Designing a nanobody against the phosphohistidine phosphatase SixA

The target is phosphohistidine phosphatase SixA from Planctomycetota, possibly a single domain of it: MRLYLVRHGDARPKSEDPQRHLSATGRTQAHRMADFLRPLGLRVGAIWHSTRVRAMETAACLSGAVTADDGLIERDDLAPKDPVDTMVRAVRKSDRDLMIVGHLPYLGNLASKLLTGDEEAVGLRFAPAAAICLRFDAQDGWRINWMVTPALAGGTAR

The starting nanobody, numbered sequentially along its chain: QVQLVESGGGLVQPGGSLRLSCVDSRSIAGAIALNWYRQAPGKERELVAALFPGTDPYYADSVKGRFTISRDNAKNTVYLQMRDLKPEDTAVYYCNLVLRGARGGNPWGQGTQVTVSS

Here is the predicted structure of the unmutated complex.
């Protein structure tokens, strides 16, 4: 099983946009990631995203590059500081690959919990719109398969 | 079943204009995003324009200032107005609606061919 964890793209400051839509930079970041992922032919059961507009918009950008059988699904347990244990159980019950678009620290805590059993054991750095693929098999458990950032995918930002 | 139909393509000279239309049997009013993609021969499909509710449209750098995405909810139609067309705009153009929770994903239509040549 493969699990794709994606941090939302850069968002407008709350002082300028109370709902914090993606900034122009954030839309570019998300589309660069979509372009990078498109030739990989990824297929997931669904793209789960948080209730935050910046996560929804990032998921929408990726939906043109990733085939999601059930489309985009909003979840109320993906807020930045929500507990991860409900999601750990949901991921373990899934018989299909999944993509989750969300926030820090949540995605780092989720990845650490899957990899080690301890949500605080591993610090994973997610740039805006960065994606991490985790892979599960019965022999080895959860492992990091790959990590990519929009800067690496586009070759333009440093 | 989703029936998404693109139209309005054709042969045009460089500098010319075309307006593409996309009609979907589903209501576009509830869509998370309304997109136009294109695929040139031997290339990957690329996003050209996207319209998100409550935000300004997104355009690929190659088409900024020349293409305009819009919608008409009453006609259930998405448009792509293309101006100052160039030979590198030659491609099959696809529209795509991103709907929350759509089973079977967001399927592609047949596309409409745009050919820009002198």
């Amino acid at each position: 099983m493969r699990l794709y964890l994606v941090r939302h793209g850069d968002a407008r400051p709350k002082s300028e946009d109370p709902q914090r839509h993606l900034s122009a930079t954030g839309r570019t970041q998300a589309h660069r990631m979509a372009d990078f992922l498109r030739p990989l032919g990824l297929r997931v059961g669904a793209i789960w995203h948080s209730t935050r507009v910046r996560a929804m918009e990032t998921a929408a950008c990726l939906s043109g590059a990733v085939t999601a059988d059930d489309g985009l699904i909003e979840r109320d347990d993906l807020a930045p500081k929500d507990p991860v244990d409900t999601m750990v159980r949901a991921v373990r019950k899934s018989d299909r690959d999944l993509m989750i678009v969300g926030h820090l620290p949540y995605l780092g805590n989720l990845a650490s919990k899957l990899l080690t059993g301890d949500e605080e054991a591993v610090g994973l750095r997610f740039a805006p719109a960065a994606a991490i693929c985790l892979r599960f098999d019965a022999q080895d458990g959860w492992r990091i398969n790959w990590m990519v950032t929009p800067a690496l995918a586009g070759g333009t930002a440093r | 079943q989703v029936q998404l139909v693109e139209s309005g393509g054709g042969l045009v000279q460089p500098g010319g204009s075309l307006r593409l239309s996309c009609v979907d049997s589903r209501s576009i009013a509830g869509a998370i995003a309304l997109n136009w993609y294109r695929q040139a021969p031997g290339k990957e499909r690329e996003l050209v324009a996207a319209l998100f509710p409550g935000t300004d449209p997104y355009y690929a750098d190659s088409v900024k200032g020349r293409f305009t995405i819009s919608r008409d909810n009453a006609k259930n139609t998405v448009y792509l107005q293309m101006r100052d067309l160039k030979p590198e705009d030659t491609a099959v153009y696809y529209c795509n609606l991103v709907l929350r929770g759509a089973r079977g994903g967001n399927p592609w239509g047949q596309g409409t061919q745009v050919t820009v040549s002198s």

All structures and outcomes here are computed rather than measured, and may not reflect real binding.

1. Leu99Tyr changes a residue in the nanobody's CDR3 that has no stable contact with the target. Relative to the starting design, it seems to favor complex formation in the model, and the variant becomes the incumbent, the best design so far. Tyr99 finds no stable partner either. Elsewhere, the binder's Ile32 gains contact with target Ala60, while its Arg100 loses a salt bridge to target Glu74. The benefit may be indirect, perhaps through how the loop sits.

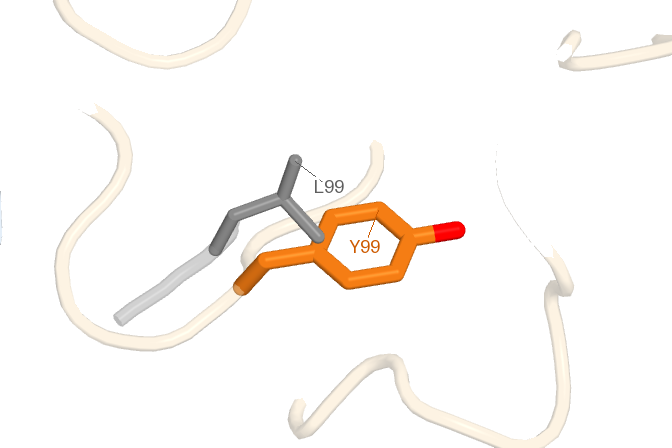
Leu99Tyr, with the old side chain in gray and the new in orange; target residues, blue in these close-ups, are too distant to appear here. These views use one predicted model apiece and draw its polar contacts as dashes; the text goes by what most predictions agree on, which may be fewer bonds.

2. Arg103Lys + Gly105Phe alters CDR3 beside a target loop, where Arg103 grazes Asp69 and Asp70, and Gly105 grazes Ala68 and Asp69. Per the model, the pair probably lowers affinity, so the incumbent stays. Lys103 has no lasting contact, Phe105 only brushes Asp69, and the binder's Gly104 loses its backbone hydrogen bond to Asp69. A bulky ring in place of a flexible glycine could disturb that pairing, but the lysine may share the blame.

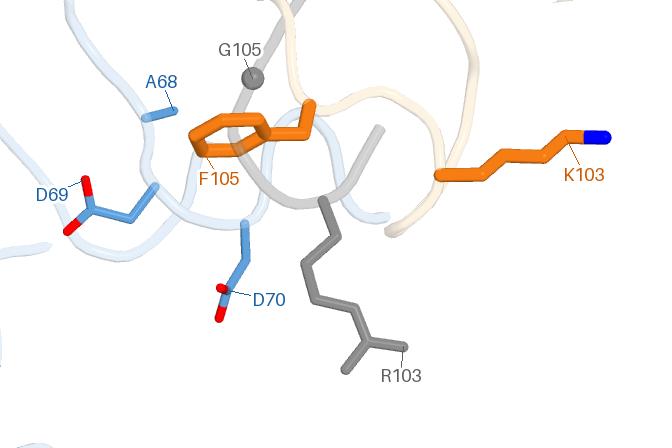
Arg103Lys + Gly105Phe beside target Ala68, Asp69 and Asp70.

3. Asp56Glu lengthens an acidic CDR2 residue whose backbone hydrogen-bonds to target Arg27. With this replacement, predicted affinity will probably stay put, and the incumbent is retained. Glu56 makes the same bond. Since that bond uses the main chain and the charge is unchanged, a slightly longer side chain plausibly matters little.

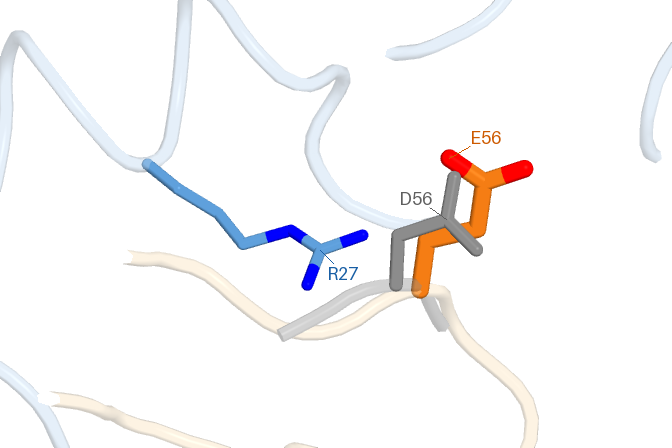
Asp56Glu near target Arg27.

4. Phe52His swaps a CDR2 ring that rests against Arg27, Glu57 and Cys61, all on target helices. Predicted binding goes down sharply, and the variant is dropped. The model cannot place this binder with confidence, so there are no new contacts to interpret. Histidine is smaller and much more polar than phenylalanine, which suggests that this spot depends on a nonpolar side chain.

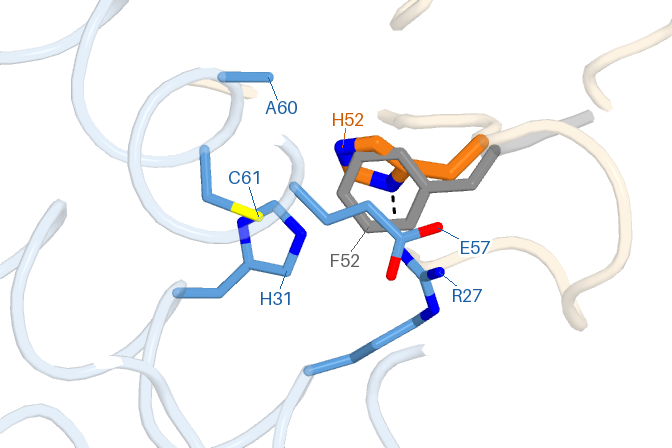
Phe52His with target Arg27, His31, Glu57, Ala60 and Cys61.

5. Ala33Met enlarges a CDR1 residue that only just reaches target Ala60. Relative to the incumbent, it appears to favor the modelled complex, and it is carried forward. Met33 lies against both Ala60 and Cys61. A long, flexible, nonpolar side chain probably suits these small helix residues, covering surface that alanine leaves open.

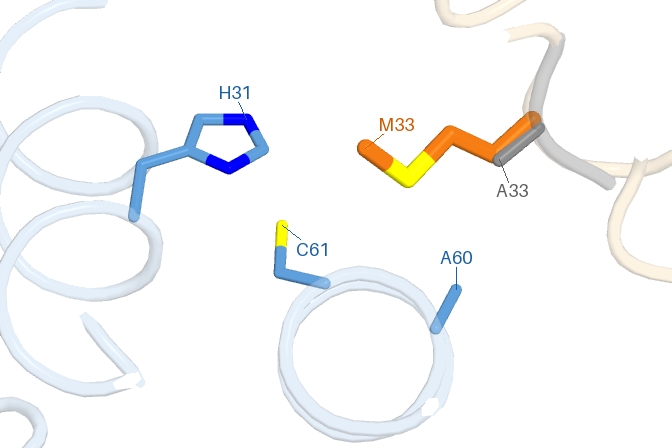
Ala33Met with target His31, Ala60 and Cys61.

6. Met33Glu puts a charge on the residue now touching target Ala60 and Cys61. According to the model, it probably lowers affinity by a wide margin, and Met33 stays. No reliable binding arrangement emerges. Glutamate has roughly the reach of methionine, so the likely problem is the cost of taking a carboxylate out of water and placing it against a nonpolar patch.

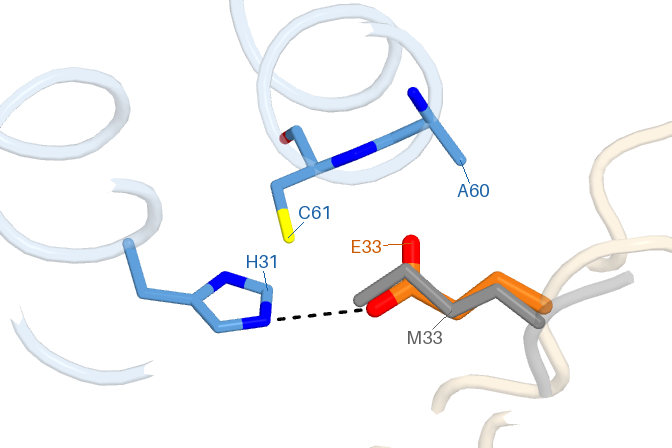
Met33Glu with target His31, Ala60 and Cys61.

7. Phe52Arg + Thr55Glu adds opposite charges to CDR2, where Phe52 sits against target Arg27, Glu57 and Cys61, and Thr55 skims Arg27. Affinity is expected to fall steeply, and the incumbent holds. Again the model finds no convincing placement. Although Glu57 and Arg27 might look like ready partners for the new charges, the result echoes Phe52His, the other polar replacement at 52. The glutamate's share cannot be separated out.

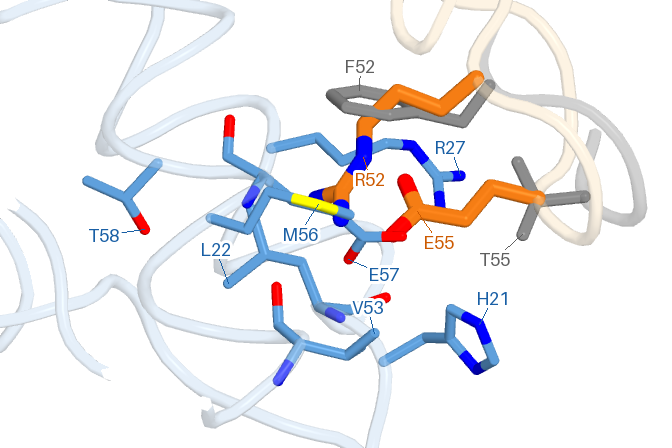
Phe52Arg + Thr55Glu laid onto the earlier design's pose, among target residues including His21, Arg27, Met56 and Glu57.

8. Gly54Tyr adds a side chain at a CDR2 position with no consistent target contact. Predicted binding goes up, and this variant is the new incumbent. Tyr54 reaches His21 in a target loop. A broad, flat ring is a natural partner for histidine, and it probably extends the interface onto surface that glycine cannot reach.

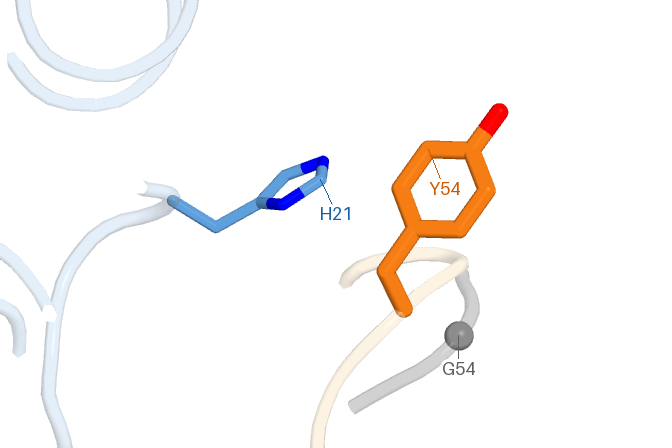
Gly54Tyr beside target His21.

9. Tyr99Leu + Gly105Asp restores the original leucine and adds an acid to CDR3. Beforehand, Tyr99 brushes target Leu72, and Gly105 brushes Ala68, Asp69 and Gly71. Compared with the incumbent, the pair seems to disfavor complex formation in the model, and neither replacement is kept. Leu99 has no regular contact, and Asp105 merely grazes Thr67 and Ala68. Undoing the gain of trial 1 could explain the decline, though an acid near target Asp69 and Asp70 may also be unwelcome.

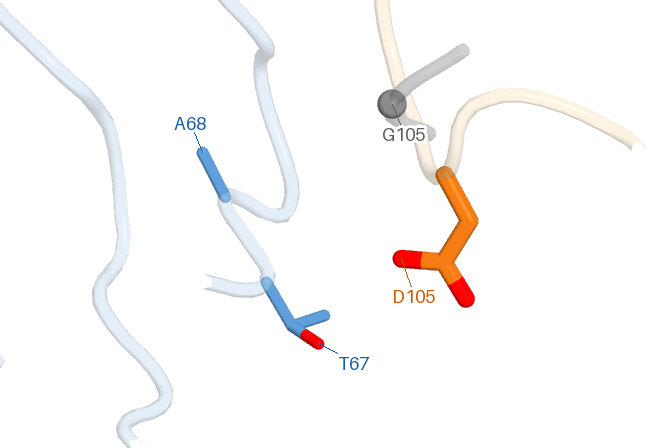
Gly105Asp beside target Thr67 and Ala68.

10. Tyr54Leu exchanges the ring lying on target His21 for a branched aliphatic side chain. Per the model, this probably weakens affinity, so Tyr54 remains. Leu54 keeps no steady hold on the target. Being hydrophobic is apparently not enough here, and leucine may lack the reach or the flat face to meet His21.

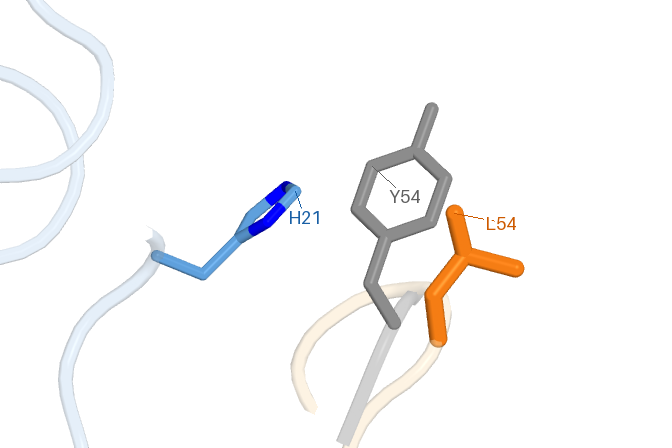
Tyr54Leu beside target His21.

11. Thr55Ser removes a methyl group from a CDR2 residue that, in the incumbent, hydrogen-bonds to target Arg27. With this replacement, affinity is predicted to increase, and the variant takes over. Ser55 keeps that bond, nestles against Arg27 and adds a hydrogen bond to target Arg12. The unbranched side chain probably gives the hydroxyl more freedom to settle between the arginines.

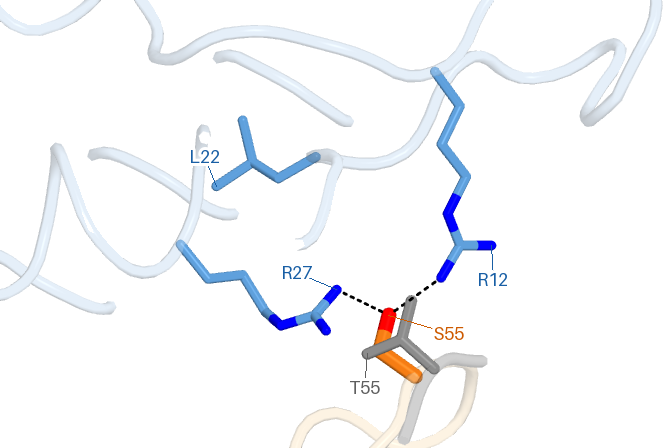
Thr55Ser with target Arg12, Leu22 and Arg27.

12. Tyr58Ile replaces a CDR2 ring that leans on target His31. Modelled binding stays about level, and the incumbent is unchanged. Ile58 touches both Arg27 and His31, and the binder's Phe52 gains contact with His31. Meanwhile its Arg103 loses the salt bridge it makes to target Asp70 in the incumbent. These shifts may offset one another, and position 58 does not appear to need a ring.

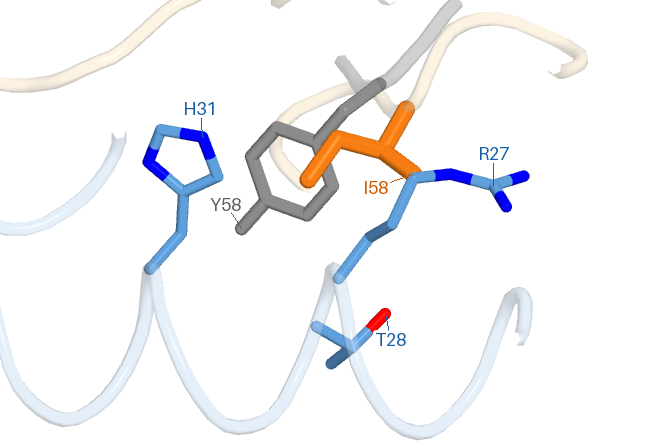
Tyr58Ile with target Arg27, Thr28 and His31.

13. Phe52Met + Arg103Pro changes both the CDR2 ring against target Arg27, Glu57 and Cys61 and the CDR3 arginine paired with Asp70. Relative to the incumbent, the combination seems to favor the predicted complex, and both replacements are carried forward. Met52 rests on Glu57 alone, and Pro103 only skims Asp69 and Asp70. The binder's Tyr58 gains target Thr28, while its Arg100 leaves target Met56. These contacts do not explain the gain. Methionine keeps position 52 nonpolar and proline may stiffen CDR3, but neither can be credited individually.

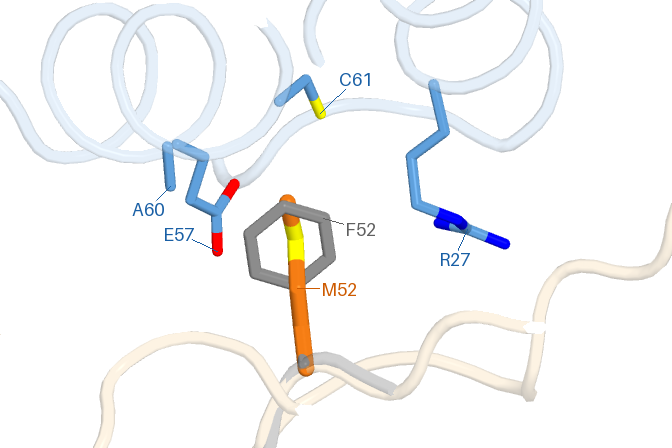
Phe52Met with target Arg27, Glu57, Ala60 and Cys61.

14. Tyr58His puts a smaller ring at the position now touching target Thr28 and His31. In the model, it probably does little to affinity, and Tyr58 stays for the next trial. His58 retains the contact with His31 but not with Thr28. As with isoleucine, keeping hold of His31 may be enough to match tyrosine.

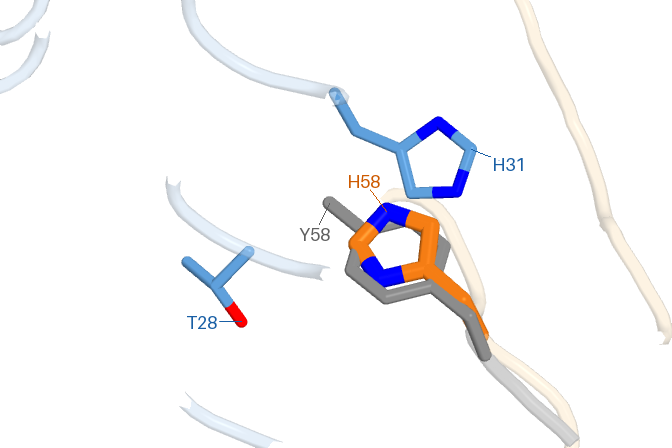
Tyr58His beside target Thr28 and His31.

15. Tyr54Ile replaces the tyrosine that lies on target His21 and now also makes a backbone hydrogen bond to Arg12. Affinity is expected to decrease, and the variant is set aside. Ile54 still touches His21, but the backbone bond disappears, as does the bond from the binder's Ser55 to Arg12. Together with the leucine result, this suggests that tyrosine's shape matters, perhaps both for meeting His21 and for holding CDR2 toward Arg12.

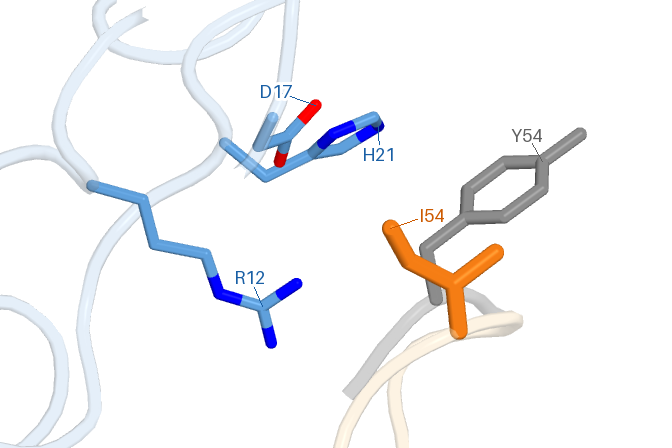
Tyr54Ile with target Arg12, Asp17 and His21.

16. Tyr58Asp + Val98Ile changes the CDR2 residue on target Thr28 and His31, along with a CDR3 residue on Ala60. Computed binding goes up, and the pair enters the incumbent. Asp58 sits against Arg27 and His31, forming a salt bridge with the arginine and a hydrogen bond with the histidine. Ile98 spans Ala60, Ser63 and Leu72. The binder's Gly105 gains a backbone hydrogen bond to target Asp69, while its Met33 loses contact with His31 and its Asp56 loses the backbone bond to Arg27. Better charge matching and fuller nonpolar packing are both plausible causes, and this trial cannot tell them apart.

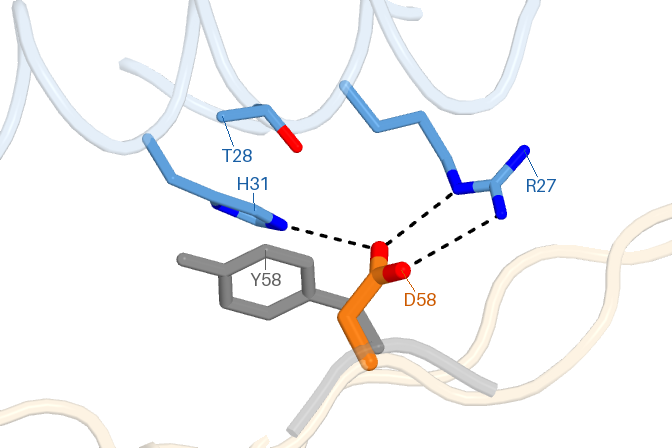
Tyr58Asp with target Arg27, Thr28 and His31.

17. Ser55Tyr puts a large ring in place of the serine bonded to target Arg12 and Arg27. Against the incumbent, it appears to disfavor the modelled complex, so Ser55 is kept. Tyr55 touches Leu22, Arg27 and Glu57, and hydrogen-bonds to Glu57 and the Leu22 backbone. However, the serine's bonds to the arginines are gone, the binder's Tyr54 loses its bond to Arg12, and its Asp58 no longer packs against Arg27. The ring probably makes its own contacts at the expense of a better arrangement around it.

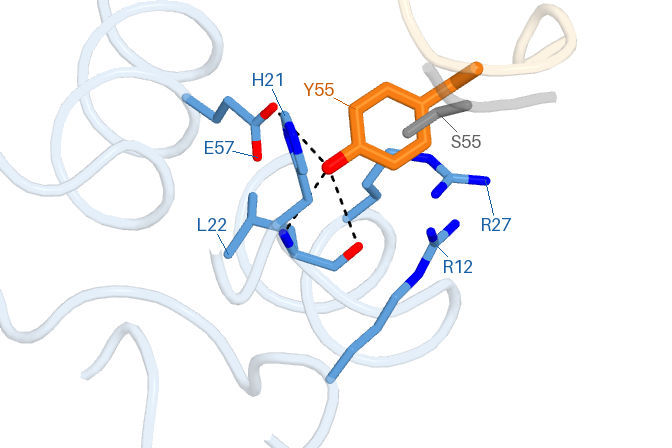
Ser55Tyr with target Arg12, His21, Leu22, Arg27 and Glu57.

18. Met33Ala returns the CDR1 residue on target Ala60 and Cys61 to its starting identity. Per the model, it probably leaves affinity much as it was, and the incumbent keeps Met33. Ala33 makes only glancing contact with Ala60. Methionine's advantage in trial 5 thus seems to depend on context, and later changes, possibly Ile98 on the same patch, may have made it dispensable.

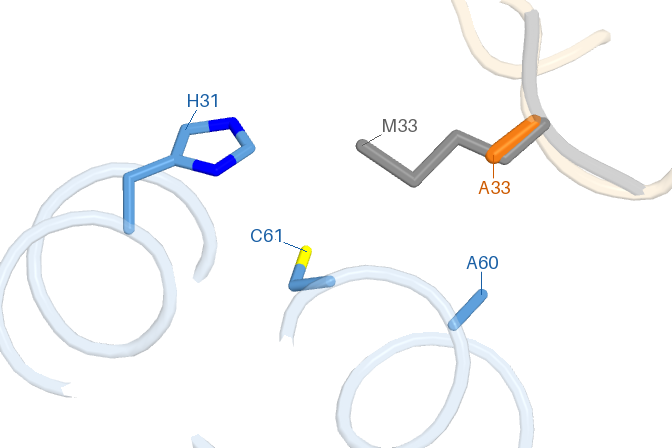
Met33Ala with target His31, Ala60 and Cys61.

The best design overall comes from trial 16 and carries Ala33Met + Phe52Met + Gly54Tyr + Thr55Ser + Tyr58Asp + Val98Ile + Leu99Tyr + Arg103Pro. It is predicted to bind far better than the starting nanobody, and its modelled interface is confident.

Its sequence: QVQLVESGGGLVQPGGSLRLSCVDSRSIAGAIMLNWYRQAPGKERELVAALMPYSDPDYADSVKGRFTISRDNAKNTVYLQMRDLKPEDTAVYYCNLIYRGAPGGNPWGQGTQVTVSS

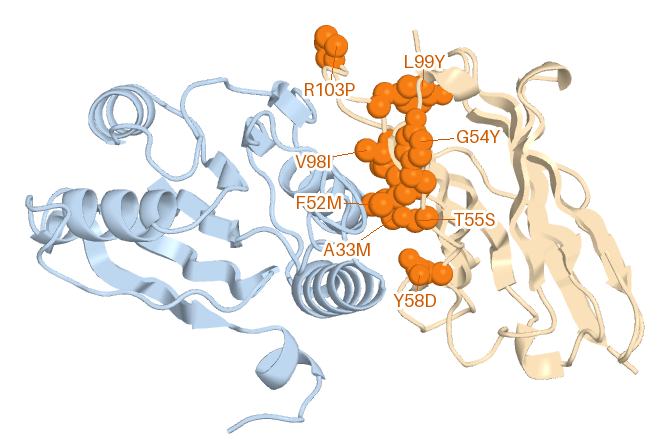
The whole final complex, with the target in pale blue, the binder in pale orange and the side chains that differ from the start as orange spheres.

What the predictions favor against SixA is, first, nonpolar cover for the helix bearing Met56, Glu57, Ala60 and Cys61. The binder's Ile32, Met33, Met52 and Ile98 supply it, joined by Arg100 against Met56. Position 52 accommodates phenylalanine or methionine, and position 33 methionine or, in the final setting, alanine. The largest predicted losses all come with polar or charged residues at these two positions.

Around target Arg12, His21, Arg27 and His31, the predictions favor specific shapes and polar partners in CDR2. Position 54 does better with tyrosine than with glycine, leucine or isoleucine. Position 55 does best with serine, whose small hydroxyl side chain reaches both arginines, and worse with bulky tyrosine. Position 58 is tolerant, and aspartate there complements Arg27 and His31, although its benefit is seen only alongside Ile98.

CDR3 holds on largely through its backbone, with Gly101 bonded to target Leu72, and Gly104 and Gly105 to Asp69. These glycines look worth preserving, though the unfavorable phenylalanine and aspartate at 105 each come with another replacement. Tyrosine is preferred to leucine at 99 despite little direct contact, and the starting salt bridges to target Asp70 and Glu74 appear expendable. The framework's Glu44 and Leu47, left unchanged throughout, complete the predicted interface against target Pro39 and His31.